# Mutating a minibinder against a MerR family transcriptional regulator

The target is a MerR family transcriptional regulator from Hyphomicrobiales.

Target sequence: MPTYAERCFSVEEAASLAGLRRGNLDVIIHRLKDGAECLFAGKRGGRRWFSIKDITVLAVARELERSGMVLLTAVAAAFEHLQQPPDPDAILIVPVGTVSTRSGRIIADRDVARLLVEKSQTLIPIGAIAGRVTEACAEMYKNAA

Starting minibinder: MVKLEDFSPAQKFVLHVFLAQNGPRRRKYGLSDEEFIEYFFREYGIDADDFSDEQIEAMKEYLRQQ

In silico complex, binder last:
């Protein structure tokens, strides 16, 4: 089982594990260029390698992008909240229509029913997504051994 | 001057993408530091209000150190 930040998955594996078509991941990498590799996905031996952390950032950024955030903002916001593995019950709350990379906050899923807000919120199950990605990564890693 | 440690993880991510665009884009268009930052925010859809004025000045300084 690789650690959260250990980069051991290929670009093909990372796309599959993040729920992206390979071509979509290639576009993301191209748009973010080599500047993101020091924080996100790095090269080793001329190839890019991805960690569970990197793949989880991609999966969460996809959900944020589907909610209306532009690519760089979505990836940056996901990166903000995935520096460590999230609690399994974590929900990321982001105001609808936000353009900020820092407007989100984390609550526990048990607290959603009591949530009192004055503006519409997007709720992203960041803990469940991370758990699902981690399990899928563990299975792929085990099968490659 | 604002230190790198004063940037949040999200801000650091944006900063690193920003610095990676410097060579190709700046040389091609001949942009000043201010023009390049404005171009980058517009092109990538970044809200300038995510950064303080002091952080913006630090971003310009990081460009000059490249």

Every structure and binding outcome here is a computational prediction, and none comes from an assay.

## S8T + I46V

What happens when one loop residue gains a methyl group and another loses one? The mutant is more likely to bind, by the model, and becomes the current lead. S8 only grazed target E80 and R102, whereas T8 hydrogen-bonds to E80, perhaps because branching steadies its hydroxyl. The shorter V46 nearly loses touch with target L72. Binder D50 now reaches target R102, while binder Q11 draws away from it. Both mutations carry forward, with their separate effects unknown.

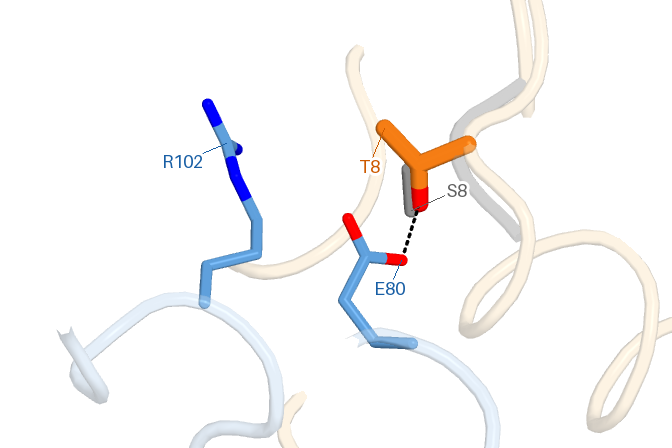
S8T near target E80 and R102, with the old side chain gray, the new one orange and target residues blue. Each close-up shows one of several predicted models, with close polar atoms joined by dashes; the text follows the consensus of the predictions, so the two can differ.

## P9I + V14L + D33P + F40Q

How does the binder respond to larger aliphatic residues in helix 1, with proline and glutamine in helix 3? Predicted binding becomes far less likely, and no reliable complex emerges. P9 rested against target F79, E80 and Q83, while binder V14 and F40 shared target L72. Glutamine is a polar partner for that leucine, and P33 could disturb its helix, although D33 had no lasting target contact.

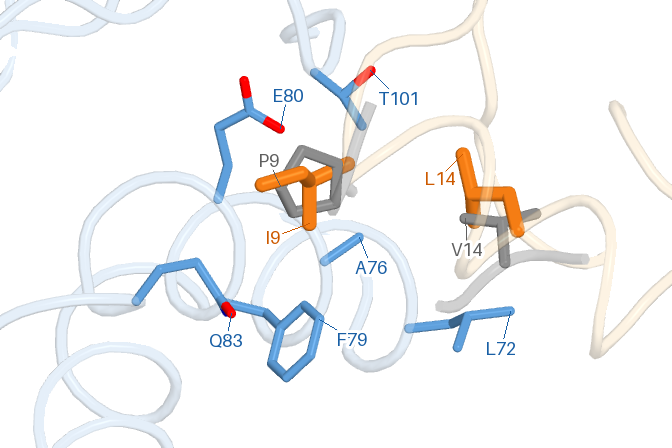
P9I + V14L beside target L72, A76, F79, E80 and Q83.

## P9Y + V14I

What about tyrosine and isoleucine in helix 1? By the model, this mutant is much less likely to bind than the current lead. Y9 keeps proline's neighbors and adds a backbone hydrogen bond to target E80. I14 extends beyond target L72 to A76, S100 and T101. Meanwhile, binder T8 loses its bond to E80, binder A10 leaves T101, and binder F13 leaves target A36. The added bulk may shift the helix, though this mix of gains and losses does not clearly explain the drop.

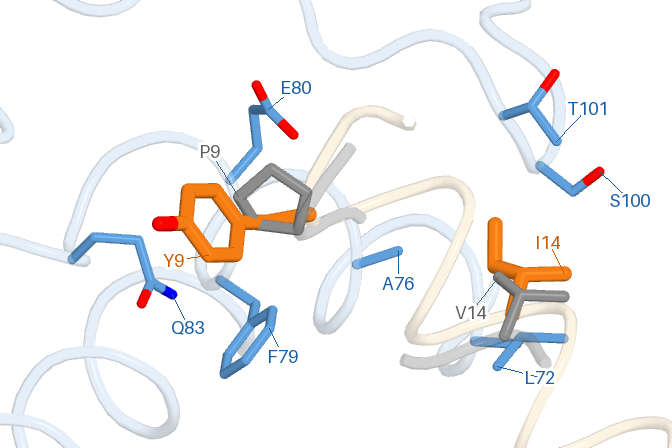
P9Y + V14I among target L72, A76, F79, E80, S100 and T101.

## K12Y + F13L + V14W + Q21F

Suppose helix 1 trades one aromatic residue for three elsewhere: what follows? The model rates binding far less likely and cannot place the binder with confidence. F13 had nestled among target L32, A36, L39, F40, L72, V75, A76 and F79. Leucine may underfill that hydrophobic pocket, and tryptophan may crowd L72. K12 had only brushed target L39, and Q21 lay against target K33. No single mutation can be blamed.

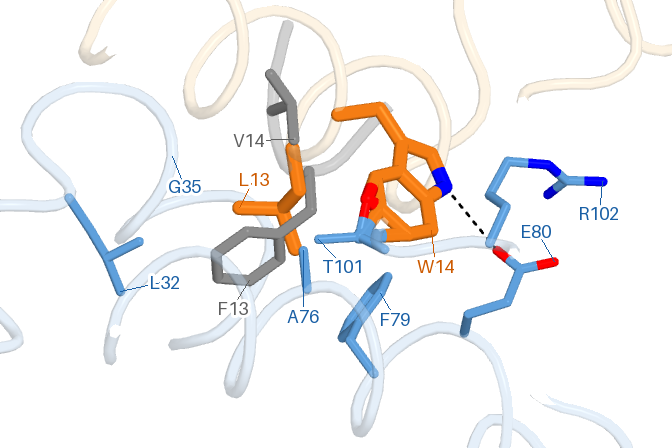
F13L + V14W near target L32, A76, F79 and T101.

## P9F + A20P + Y44H + D50E

How do changes spread over two helices and a loop fare? The modelled chance of binding falls steeply, leaving no dependable arrangement to inspect. Y44 had lain against target R31 and L72 and hydrogen-bonded to the R31 backbone, a reach histidine may lack. Proline at 20, near target G35, could distort helix 1. What F9 does beside target F79, or E50 to aspartate's bonds with target S100 and T101, is unresolved.

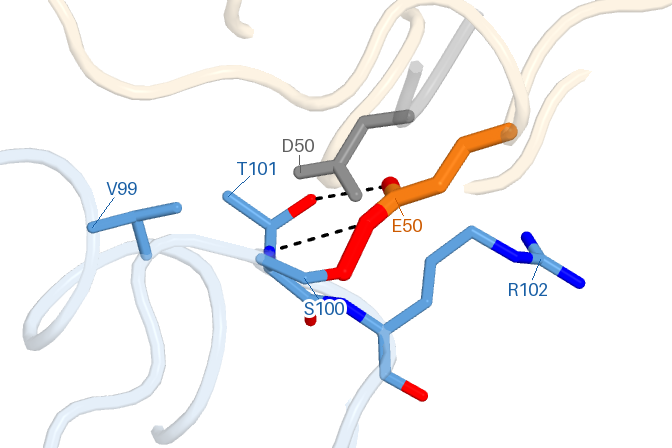
D50E beside target V99, S100, T101 and R102.

## H16Y + E43D

What comes of a larger ring in helix 1 and a shorter acid in helix 3? This mutant is far less likely to bind, by the model. H16 sat against target C38 and L39, but Y16 meets G35 instead. E43 formed a salt bridge and a backbone hydrogen bond with target R31, which D43 hardly reaches. Keeping the charge may not be enough when the side chain is shorter, although the tyrosine could also contribute.

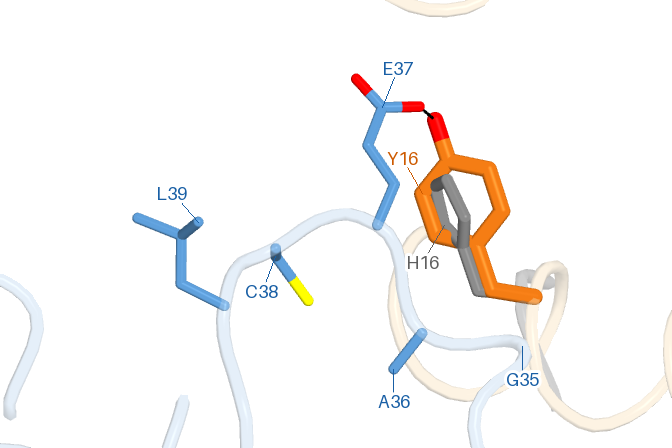
H16Y near target G35, C38 and L39.

## P9D + Y44L

And aspartate in helix 1, with leucine in helix 3? Binding is predicted to be much less likely, and the binder's position becomes uncertain. D9 would put a negative charge where proline touched target E80. L44 remains hydrophobic, in keeping with target L72, but has neither tyrosine's flat ring to lay against target R31 nor its hydroxyl for hydrogen bonding.

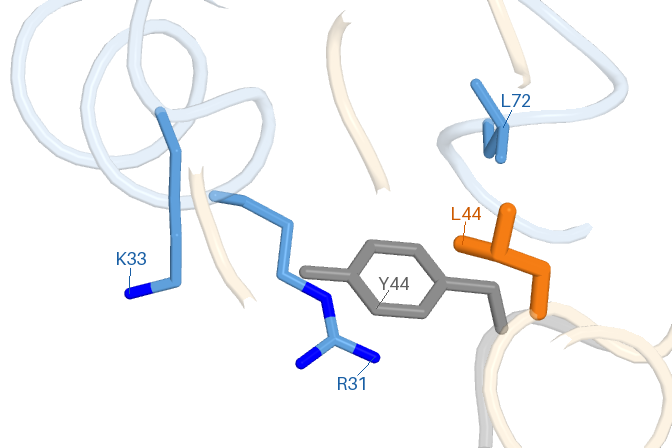
Y44L, laid onto the earlier design's pose, with target R31, K33 and L72.

## A10V + Q11R + E43S + D49N

What if two helix 1 residues grow while two acids elsewhere turn neutral? The model makes this mutant far less likely to bind and finds no convincing fit. A10 sat close to target A76, E80 and T101, where valine may lack room. R11 would bring like charge near target R102, which Q11 and D49 only skimmed. Serine cannot replace E43's salt bridge to target R31.

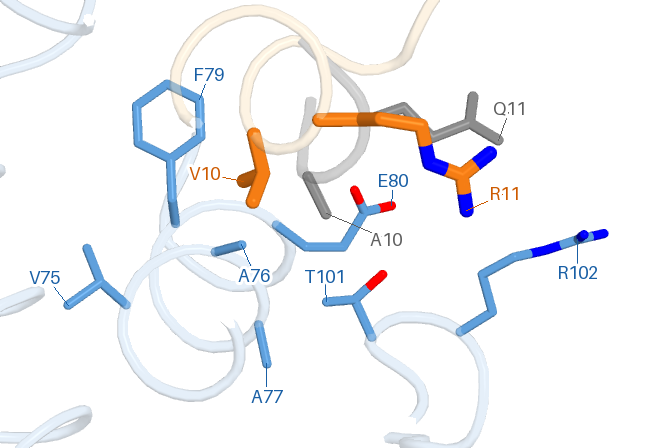
A10V + Q11R, laid onto the earlier design's pose, near target A76, E80, T101 and R102.

## A10E + H16R + V17A + D50N

How does redistributing charge and trimming a valine play out? Again binding is much less likely in the model, with no trustworthy complex. E10 would place a larger, acidic side chain beside target E80. A17 offers less surface to target L32 and L72 than valine did. R16 replaces the ring against target C38 and L39, and N50 removes a charge near target R102. Any of these could contribute.

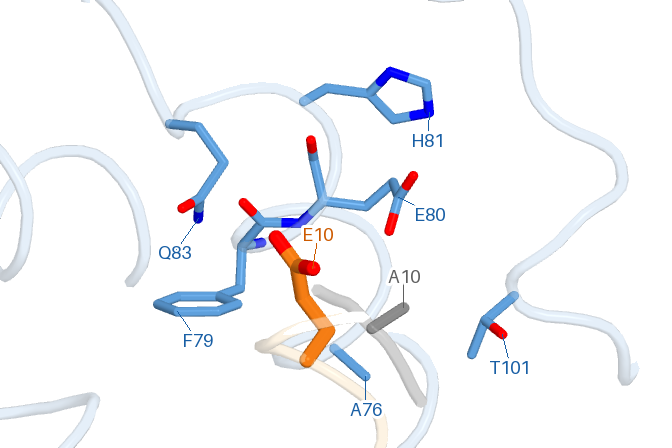
A10E, laid onto the earlier design's pose, beside target A76, E80 and T101.

## P9Y + V14I + H16K + D47S

What happens when P9Y + V14I returns with two more mutations? The mutant is about as likely to bind as the current lead, by the model, and is not kept. Y9 again bonds to target E80 through its backbone, and T8 again loses its bond. I14 now touches only target L72 and A76. K16 keeps target L39 but not C38, while S47 meets target V99 as aspartate did. H16K, D47S or both apparently offset the earlier penalty, though the contacts do not show how.

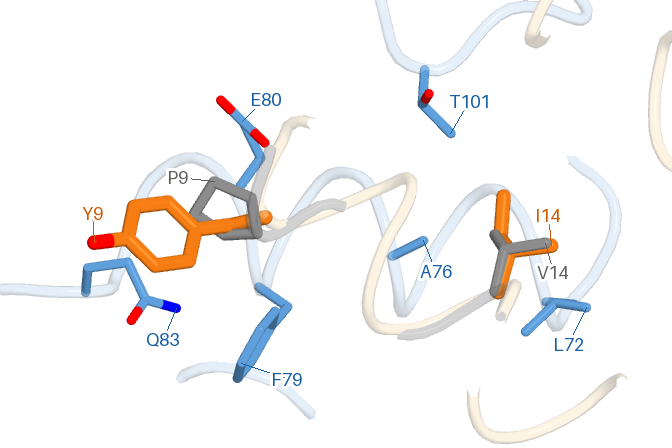
P9Y + V14I beside target L72, A76, F79, E80 and Q83.

## P9E + Y44L + D49N + D50L

What results from adding an acid to helix 1, removing two from a loop and replacing Y44? Computed binding is far less likely, with no well-defined placement. E9 could repel target E80, and L44 again gives up the hydrogen bond to target R31. N49 lies at the fringe near target R102, but the nonpolar L50 side chain cannot hydrogen-bond to target S100 or T101.

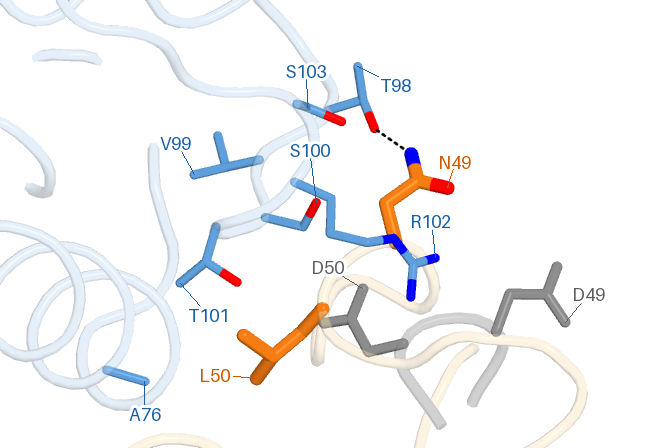
D49N + D50L near target V99, S100, T101 and R102.

## L4I + F36A + D47S + D50E

How do three loop changes combine with a smaller residue in helix 3? By the model, the mutant is more likely to bind, and it becomes the current lead with all four mutations. D50 had spread its contacts over target S100, T101 and R102. The longer E50 concentrates on T101, hydrogen-bonding to its side chain and backbone, which may be a better fit. S47 stays against target V99, without a charge beside that nonpolar residue. Positions 4 and 36 make no persistent target contact before or after, so any effect there is probably indirect. No one mutation earns the credit.

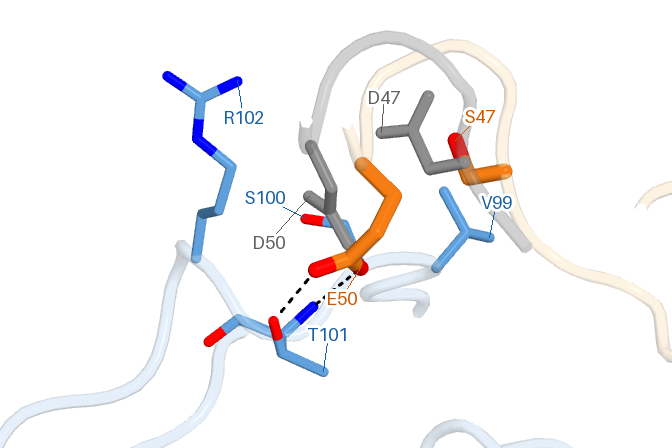
D47S + D50E alongside target V99, S100, T101 and R102.

## P9A + V14I

What does alanine at 9 do alongside isoleucine at 14? The predicted likelihood of binding is essentially unchanged, so the current lead stays. A9 retains target F79, E80 and Q83 and, having the backbone NH that proline lacks, hydrogen-bonds to E80. I14 adds target A76 to L72. Extra contacts need not improve a prediction.

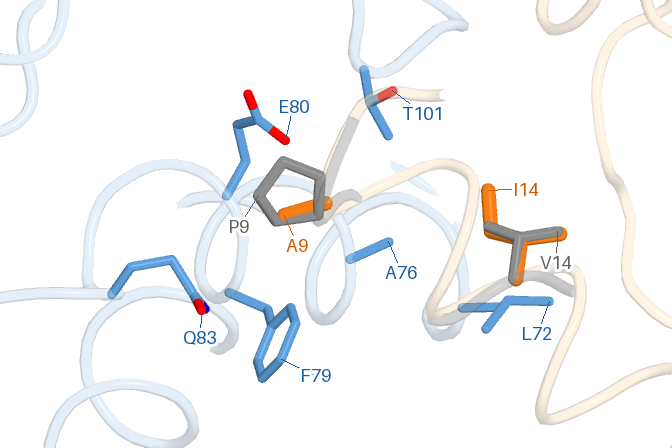
P9A + V14I near target L72, A76, F79, E80 and Q83.

## A20E + F40K

What follows from putting opposite charges into helices 1 and 3? The mutant is much less likely to bind, by the model. A20 only brushed target D34 and G35, whereas E20 meets K33 but sits near the like charge of D34. Binder K40 abandons phenylalanine's contact with target L72. Binder V17 also loses target L32, and binder E43 and Y44 loosen their hold on R31. Repulsion and lost hydrophobic cover may together unsettle this region.

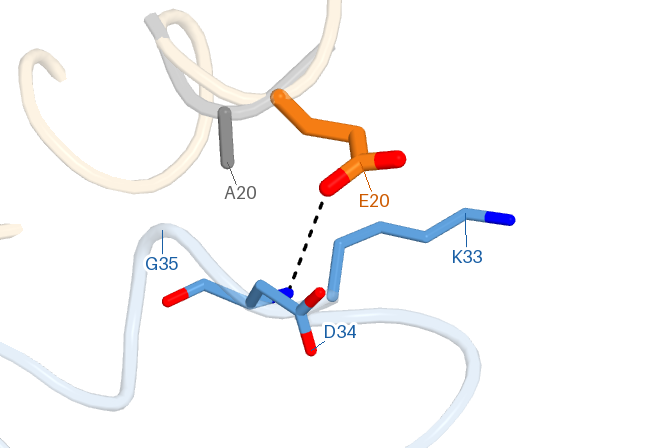
A20E next to target K33, D34 and G35.

## Y44W + E50S

How about a larger ring in helix 3 and a shorter loop residue? The model finds binding far less likely. W44 still lies against target R31 and L72 but loses the hydrogen bond to the R31 backbone, and binder E43 loses its own backbone bond to R31. S50 keeps hydrogen bonds to target T101 but no longer nestles against it. New bonds from binder Q21 to R31 and binder S47 to target V99 apparently do not compensate.

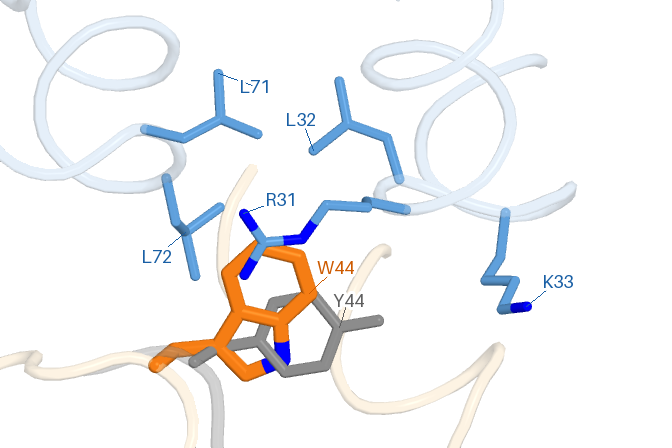
Y44W near target R31, L32, K33 and L72.

## H16Y + E43M

What if tyrosine at 16 is paired with methionine at 43? Binding is far less likely than for the current lead, by the model. Y16 keeps target L39 but loses C38. M43, long but uncharged, makes no lasting target contact, so the salt bridge to R31 disappears. Both H16Y mutants also alter E43, leaving the two effects entangled.

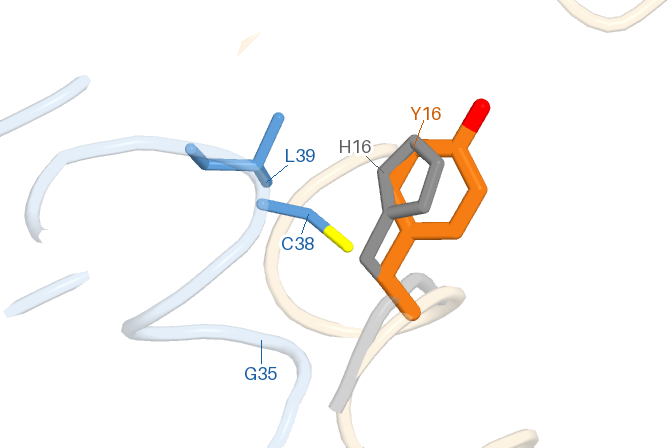
H16Y beside target G35, C38 and L39.

## What this target wants from a binder

The best design carries L4I + S8T + F36A + I46V + D47S + D50E. It is far more likely to bind than the starting design, by the model, and its interface is confidently predicted.

Final sequence: MVKIEDFTPAQKFVLHVFLAQNGPRRRKYGLSDEEAIEYFFREYGVSADEFSDEQIEAMKEYLRQQ

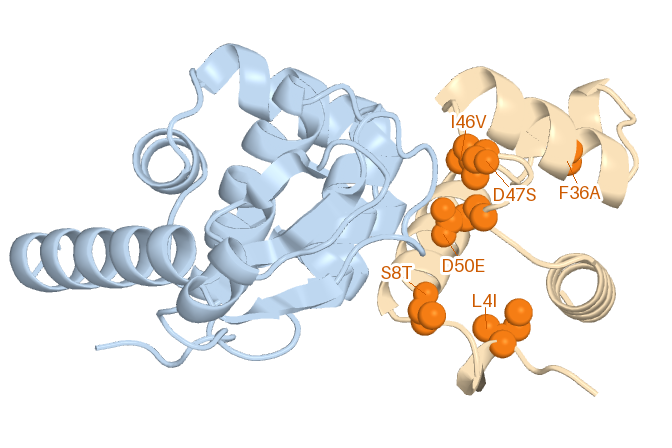
The whole final complex, with the target pale blue, the binder pale orange and side chains that differ from the start as orange spheres.

Since mutations always came in groups, preferences at single positions are inferences. The predictions favor a hydrophobic center, with binder F13 filling the pocket that includes target L32, L39, V75 and F79, and binder V14, V17 and F40 covering target L72. Next to target E80, they favor a small A10 and proline or alanine at binder position 9. Isoleucine at 14 and lysine at 16 are tolerated in some combinations, though the best design keeps V14 and H16.

Around that center, they favor polar anchors. Binder E43 supplies a long acid for target R31, and binder Y44 a ring with a hydroxyl for the same residue. In the binder's loop, S47 rests against target V99, D49 bonds through its backbone to target R102, and E50 hydrogen-bonds to target T101.

The predictions argue against combinations that put acids near target E80 or D34, shrink binder F13, make binder F40 polar, insert prolines within helices or weaken the hold on target R31.